# Reshaping a minibinder against VapC

The target was the bacterial ribonuclease VapC, a toxin of toxin–antitoxin systems.

Target sequence: MKGIFVDTAGWACLFVKTEPYHRYAAALFREQRDRGVRFVTTNYVLLELVALFMSPLKLPRAKLIDYIEAIKRAPYVDVVHVDEGLDAAGWALLKSRTDKDWSLVDAVSFVVMQERGIKEALTTDHHFEQAGFIRLLK

Starting 84-residue minibinder: SETLRERARRTLEDLVRRHPDDRGLRELLELAEEAEREFPDASDETIAGLYRRVAENFERNGPAGLPRARQEVEADRIFLRAAS

Backbone model:
């Protein structure tokens, strides 16, 4: 299955018009959606995104809710709900790479991408390149 | 010739016509048409996709799928508004 992973930075670029990559991210998202690509994210990413929307971005509560619900409801977005096994796999990956500054959210994202054969991430985060994936917002 | 959005809209219109007692389906067609009017600069493929997804959901799930289909149209509108 052809897919694109979207991380916290990617979602912020899509929704926050003042982000430097906003226009590029929006165009890329539209083009890939229209080609039938599946966008994949996790509920760990969404947890991190809610925190980012609250601070430092300080979005109005109504906009924050609208954006999170749009991600959860869009027919072209899969939200992977992290279970005990996926959490454990992400933790094991994080522990195995003490030379990297990866968060658990990053590590779980990488496990999801590997398990699903997803090579591309809609992100500005260099950590995805360090893990061997293609960073689309550059 | 007929655009992708015109074809997709007609497909949903025909579905509504075949199910005249389904008020929920008719309301979804109206919601999709409202979304199309809200975003006059959206691409043909984007608008066609919006109509097509509603029709496909109903073909797959029937009336039981209508609440989810409504949520999907509203999510599409949020993404379109963010990109505009």
């Amino acid at each position: 299955m052809k897919g694109i992973f979207v991380d916290t930075a990617g979602w912020a670029c899509l929704f926050v018009k003042t982000e430097p990559y906003h226009r590029y991210a929006a165009a890329l998202f539209r083009e890939q959606r229209d080609r039938g690509v599946r966008f994949v994210t996790t509920n760990y990413v969404l947890l991190e995104l809610v925190a980012l929307f609250m601070s430092p971005l300080k979005l109005p509560r109504a906009k924050l809710i609208d954006y999170i619900e749009a991600i959860k409801r869009a027919p072209y977005v899969d939200v992977v709900h992290v279970d005990e096994g996926l959490d454990a796999a992400g933790w094991a990956l994080l522990k195995s790479r003490t030379d990297k500054d990866w968060s658990l959210v990053d590590a779980v994202s990488f496990v999801v991408m590997q398990e699903r054969g997803i090579k591309e991430a809609l992100t500005t985060d260099h950590h995805f390149e360090q893990a061997g994936f293609i960073r689309l917002l550059k | 010739s007929e655009t992708l959005r015109e074809r997709a809209r007609r497909t949903l219109e025909d579905l509504v016509r075949r199910h005249p007692d389904d008020r929920g389906l008719r309301e979804l067609l109206e919601l999709a048409e409202e979304a199309e009017r809200e975003f006059p600069d959206a691409s043909d493929e984007t608008i066609a996709g919006l109509y097509r997804r509603v029709a496909e959901n109903f073909e797959r799930n029937g009336p039981a799928g209508l609440p989810r289909a409504r949520q999907e149209v509203e999510a599409d509108r949020i993404f379109l508004r963010a990109a505009s």

The site was largely helical. It combined a hydrophobic patch (target Trp11, Leu14, Phe15, Phe29, Ala70, Ile71, Ala74, Pro75 and Tyr76) with charged residues including Lys17, Arg30, Arg33, Asp34 and Arg73. The binder met it mainly through helix 4, with some contact from helix 3. All structures and binding outcomes here were computed, and none was measured.

## Helix 4 and the hydrophobic patch

Step 1 put aspartate in place of binder Glu72 and leucine in place of Asp76. Glu72 had rested on target Pro75, and Asp76 had hydrogen-bonded to target Tyr76. Computed binding went down sharply from the starting design. Asp72 formed a salt bridge with target Arg73, while Leu76 lay against Pro75 and Tyr76. Losing the hydrogen bond may have mattered, but neither substitution was tested alone.

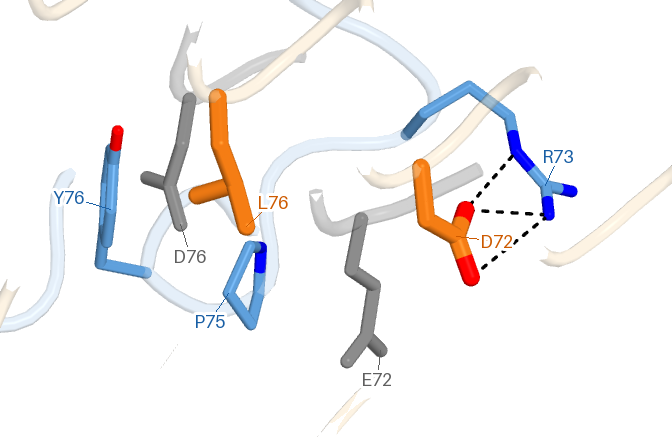
Aspartate in place of Glu72 and leucine in place of Asp76 (old side chains gray, new orange), with target Arg73, Pro75 and Tyr76 in blue. Only one of the repeated predictions is pictured each time, with dashes for its possible hydrogen bonds; the description keeps to bonds found in a majority of the models.

Step 2 tried isoleucine in place of binder Phe79, which had nestled among target Trp11, Phe15, Phe29, Ala70, Ile71, Ala74 and Tyr76. Computed binding held about level, and the starting design remained the running best. Ile79 reached only Phe15, Phe29, Ala70 and Tyr76. New contacts elsewhere, including a salt bridge from binder Asp76 to target Arg33, may have compensated for the smaller side chain.

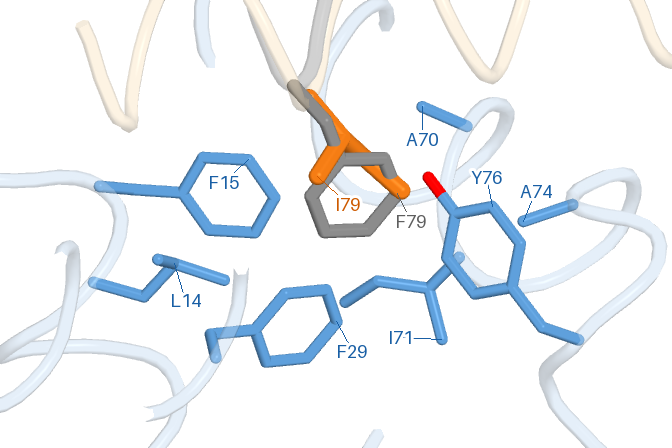
Isoleucine in place of Phe79, near target Phe15, Phe29, Ala70 and Tyr76.

Step 3 combined glutamine in place of binder Ala75 with phenylalanine in place of Leu80. Ala75 had sat against target Ala70, Arg73 and Ala74, while Leu80 had only grazed Arg33. Computed binding went far down. The binder could not be placed reliably, so crowding by either larger side chain was only a possibility.

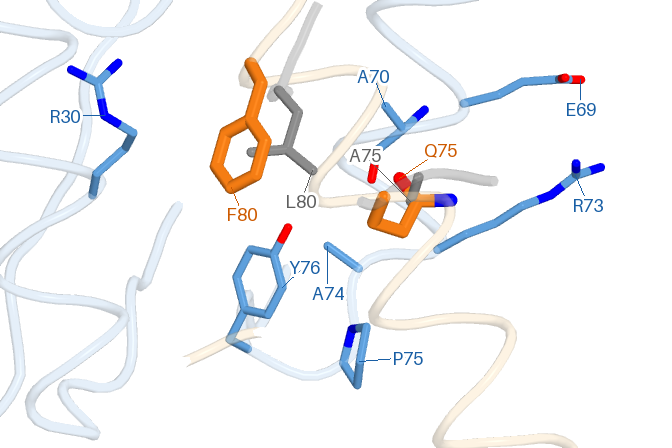
Glutamine in place of Ala75 and phenylalanine in place of Leu80, with target Arg30, Ala70, Arg73 and Ala74.

Step 4 set tryptophan in place of binder Phe79, the ring seated in the hydrophobic patch. Computed binding dropped steeply, and no dependable pose emerged. Since isoleucine had been tolerated, the larger indole probably exceeded the available room.

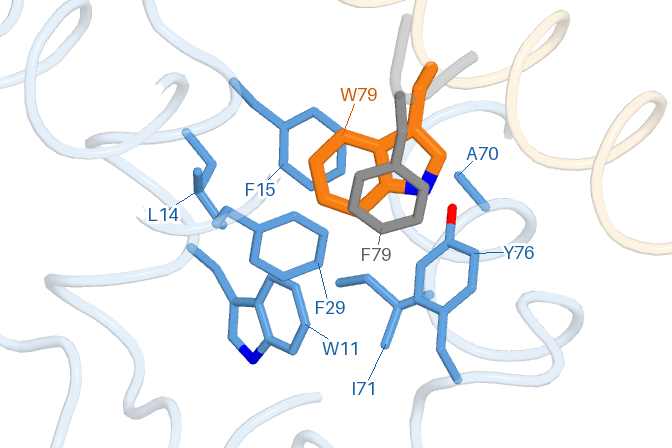
Tryptophan in place of Phe79, with target Trp11, Phe15, Phe29 and Tyr76.

## Around target Arg30, Arg33 and Asp34

Step 5 introduced alanine in place of binder Thr46, a helix 3 residue hydrogen-bonded to target Arg33 and Asp34. Computed binding went up, making this the running best. Ala46 scarcely reached either residue, but binder Phe79 gained target Leu14, and binder Ala83 gained contact with target Ala26 and a backbone hydrogen bond to Arg30. Although bonds to target His22 and Lys17 also disappeared, the smaller side chain may have let helix 4 settle more favorably.

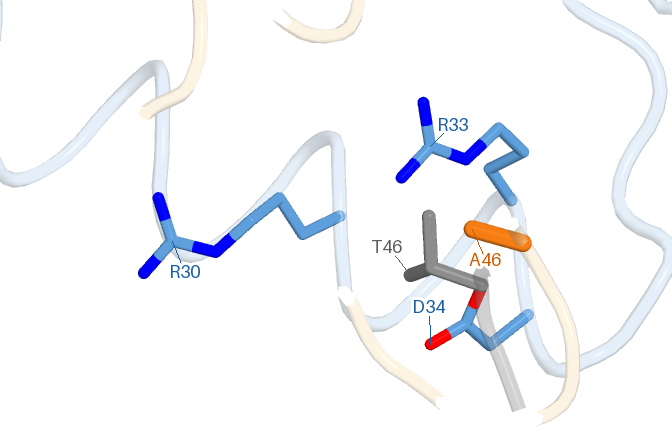
Alanine in place of Thr46, near target Arg30, Arg33 and Asp34.

Step 6 added histidine in place of binder Asp76 and threonine in place of Ala83. The aspartate had bonded to target Tyr76, and the alanine had touched Ala26 and Arg30. Computed binding rose, and both substitutions were carried forward with Ala46. His76 kept the hydrogen bond and also leaned on target Arg33, while Thr83 retained alanine's contacts. Either could have helped, since both added bulk while remaining polar.

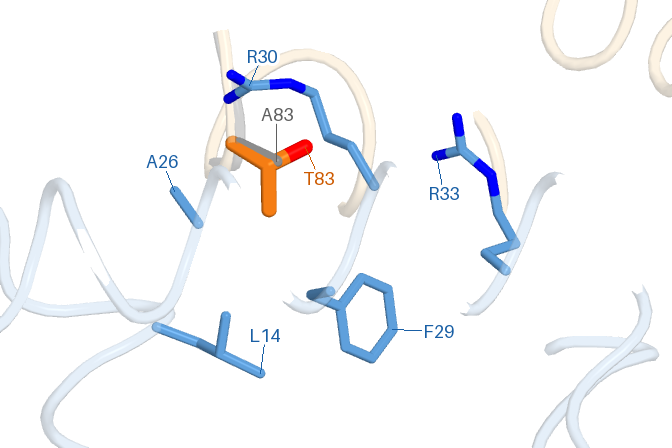
Threonine in place of Ala83, near target Ala26, Phe29 and Arg30.

Step 7 tested aspartate in place of binder Leu80, which had brushed target Arg33. Computed binding fell far below the running best. Asp80 formed salt bridges with target Arg30 and Arg33, but binder His76 lost its packing against Arg33 and Tyr76. The charge pairs may not have repaid that loss and the cost of stripping water from a carboxylate.

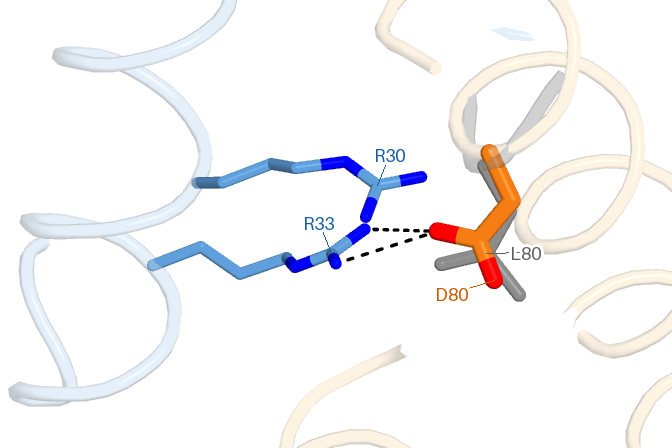
Aspartate in place of Leu80, beside target Arg30 and Arg33.

Step 8 paired asparagine in place of binder Glu45 with histidine in place of Ala82. The old residues had touched target Asp34 and Phe15, respectively. Computed binding went down. Asn45 hardly met the target, whereas His82 kept Phe15, reached Lys17 and hydrogen-bonded to Tyr67. Binder Thr83 exchanged packing on target Arg30 for contacts with Phe29 and Arg33, suggesting an unhelpful shift that could not be assigned to either substitution.

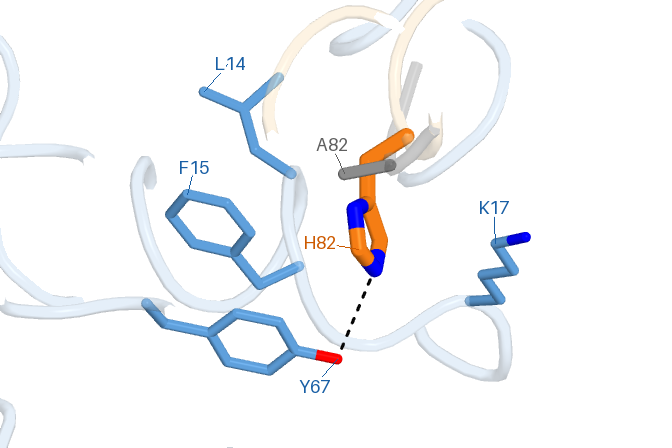
Histidine in place of Ala82, near target Phe15, Lys17 and Tyr67.

Step 9 used aspartate in place of binder Glu45, which had lain against target Asp34, and tyrosine in place of Leu80, which had skimmed target Arg33. The result was a large drop in computed binding. Both new residues made only glancing contact, while binder Glu72 lost target Pro75 and binder His76 lost target Arg33. Either substitution might have disturbed that packing.

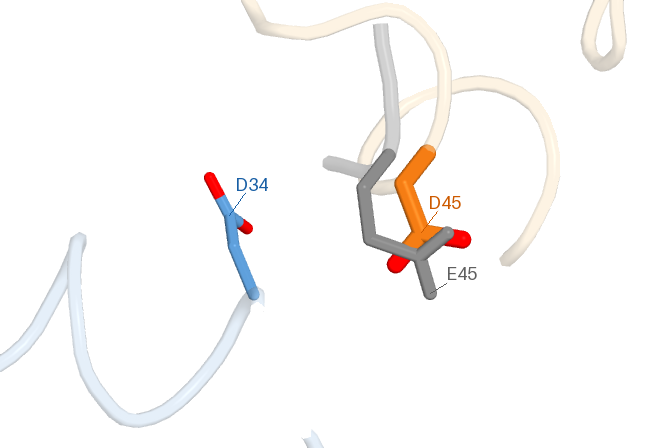
Aspartate in place of Glu45, beside target Asp34.

## The target stretch from Ala70 to Tyr76

Step 10 put tyrosine in place of binder Arg53, which had reached from helix 3 to target Pro75. Computed binding went up, and Tyr53 joined the running best. It covered both Pro75 and Tyr76 of the target. An aromatic ring probably suited these ring surfaces better than a flexible, charged side chain.

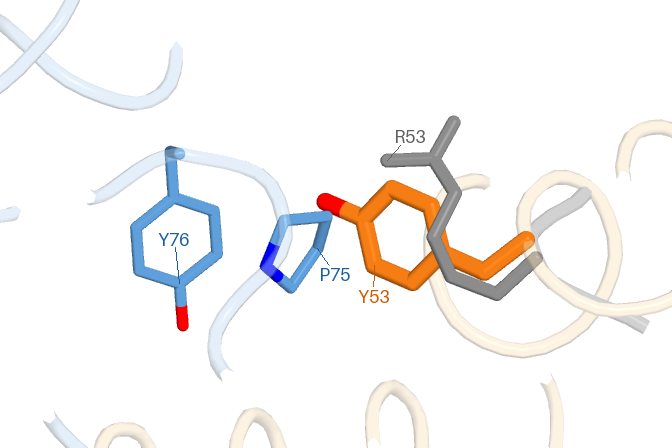
Tyrosine in place of Arg53, beside target Pro75 and Tyr76.

Step 11 tried valine in place of binder Ala75, whose neighbors were target Ala70, Arg73 and Ala74. Computed binding declined. Val75 kept those partners, but binder Ile78 lost target Asp66. The branched side chain may have been too bulky for this close approach, and valine also favors helices less than alanine does.

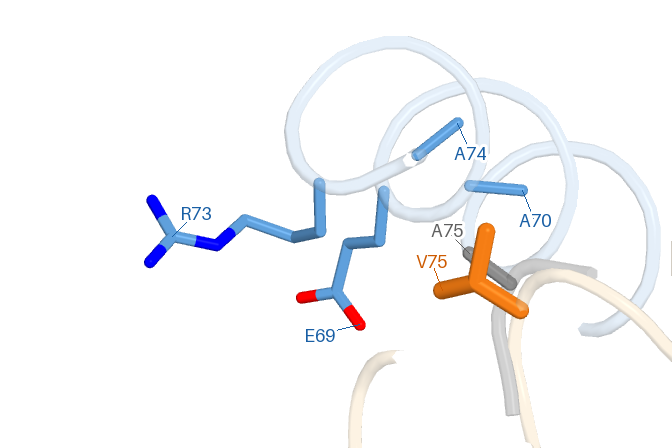
Valine in place of Ala75, near target Ala70, Arg73 and Ala74.

Step 12 set glutamate in place of binder Ala75, against the same target residues. Computed binding went down here too. Glu75 retained the contacts without forming a salt bridge to target Arg73, and binder Ile78 again left target Asp66. Together with valine, this suggested that the position needed a small residue.

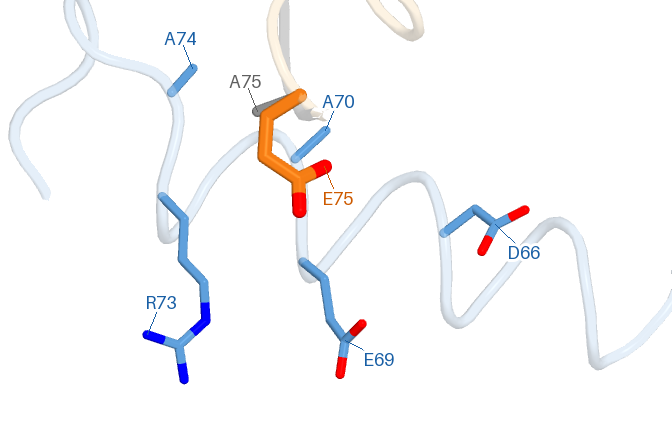
Glutamate in place of Ala75, near target Asp66, Ala70, Arg73 and Ala74.

## The end of helix 4 and the start of helix 3

Step 13 introduced aspartate in place of binder Arg81, which had made a backbone hydrogen bond to target Lys17. Computed binding was essentially unchanged, and the running best kept arginine. The bond survived the charge reversal, presumably because it did not depend on this side chain.

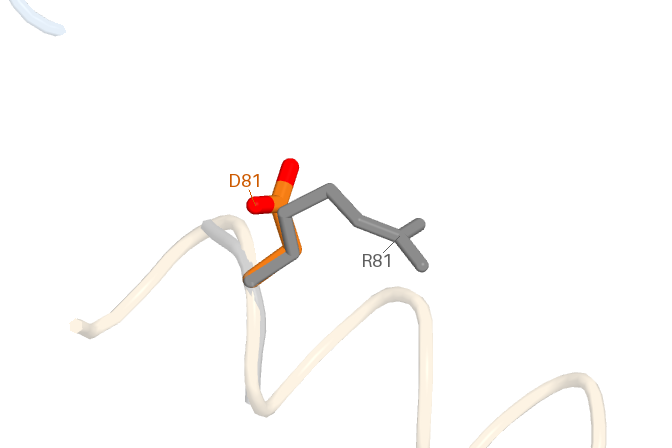
Aspartate in place of Arg81, with no target residue close enough to be drawn.

Step 14 tested tryptophan in place of binder Arg81, at the same backbone link to target Lys17. Computed binding stayed about level, so the substitution was not kept. Trp81 preserved the bond and lay against target Lys17 and Tyr67, while binder Ile78 lost target Asp66. Extra packing at this edge apparently brought no net benefit.

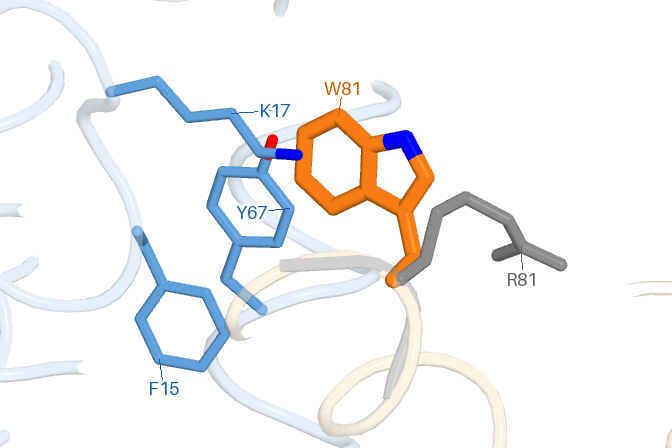
Tryptophan in place of Arg81, near target Phe15, Lys17 and Tyr67.

Step 15 combined valine in place of binder Phe79 with leucine in place of Ala82. Both old residues had touched target Phe15, with Phe79 spanning much of the hydrophobic patch. Computed binding went down sharply, and the pose was too uncertain to read. Valine may have underfilled the patch, or leucine may have crowded it.

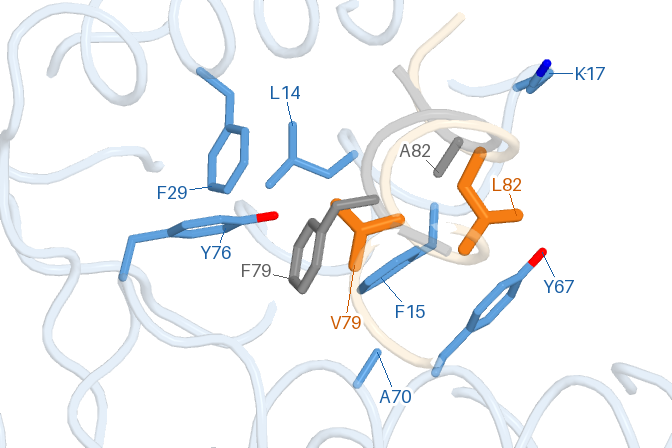
Valine in place of Phe79 and leucine in place of Ala82, laid onto the earlier design's pose near target Phe15, Phe29 and Tyr67.

Step 16 put threonine in place of binder Glu45, which had rested against target Asp34. Computed binding hardly moved, and glutamate stayed. Thr45 made the same contact, suggesting that a negative charge was unnecessary there.

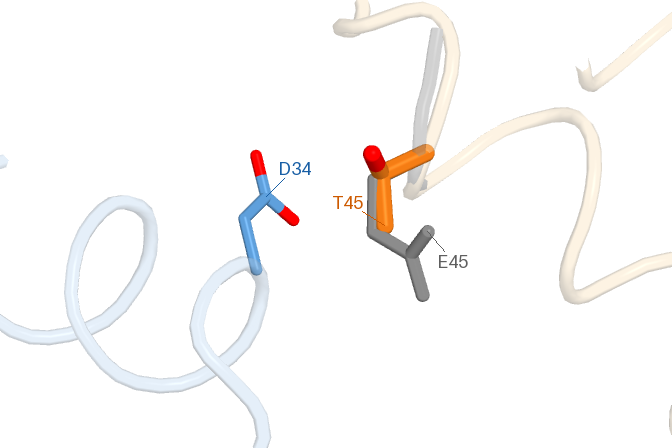
Threonine in place of Glu45, beside target Asp34.

## The whole interface

The best design came from step 10 and carried Ala46, Tyr53, His76 and Thr83. Its computed binding was far above that of the starting design, and its interface was predicted with confidence.

Final sequence: SETLRERARRTLEDLVRRHPDDRGLRELLELAEEAEREFPDASDEAIAGLYRYVAENFERNGPAGLPRARQEVEAHRIFLRATS

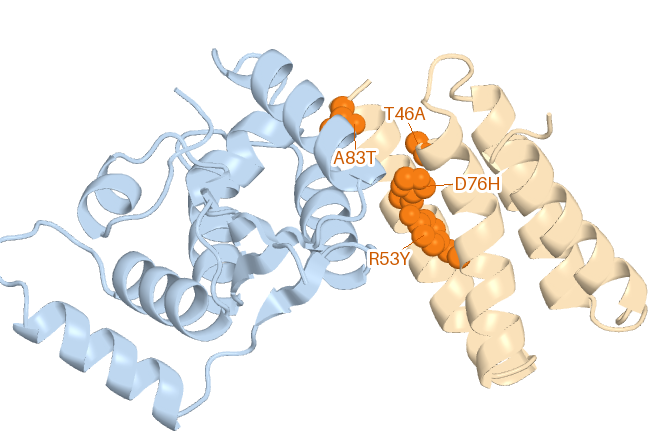
The final complex, with the target pale blue, the binder pale orange and the side chains that differed from the start as orange spheres.

The predictions favored a binder anchored by a hydrophobic side chain at position 79, where phenylalanine or isoleucine fitted but tryptophan did not. They preferred small residues at 46 and 75, and an aromatic ring at 53 over target Pro75 and Tyr76. Binder His76, hydrogen-bonded to target Tyr76, and Thr83 were favored as a pair, alongside the retained packing of Ile78 and Ala82. Position 81 accepted very different side chains, and 45 accepted threonine. The predictions argued against added bulk at 75 and against aspartate at 80, even though it paired with the target's arginines.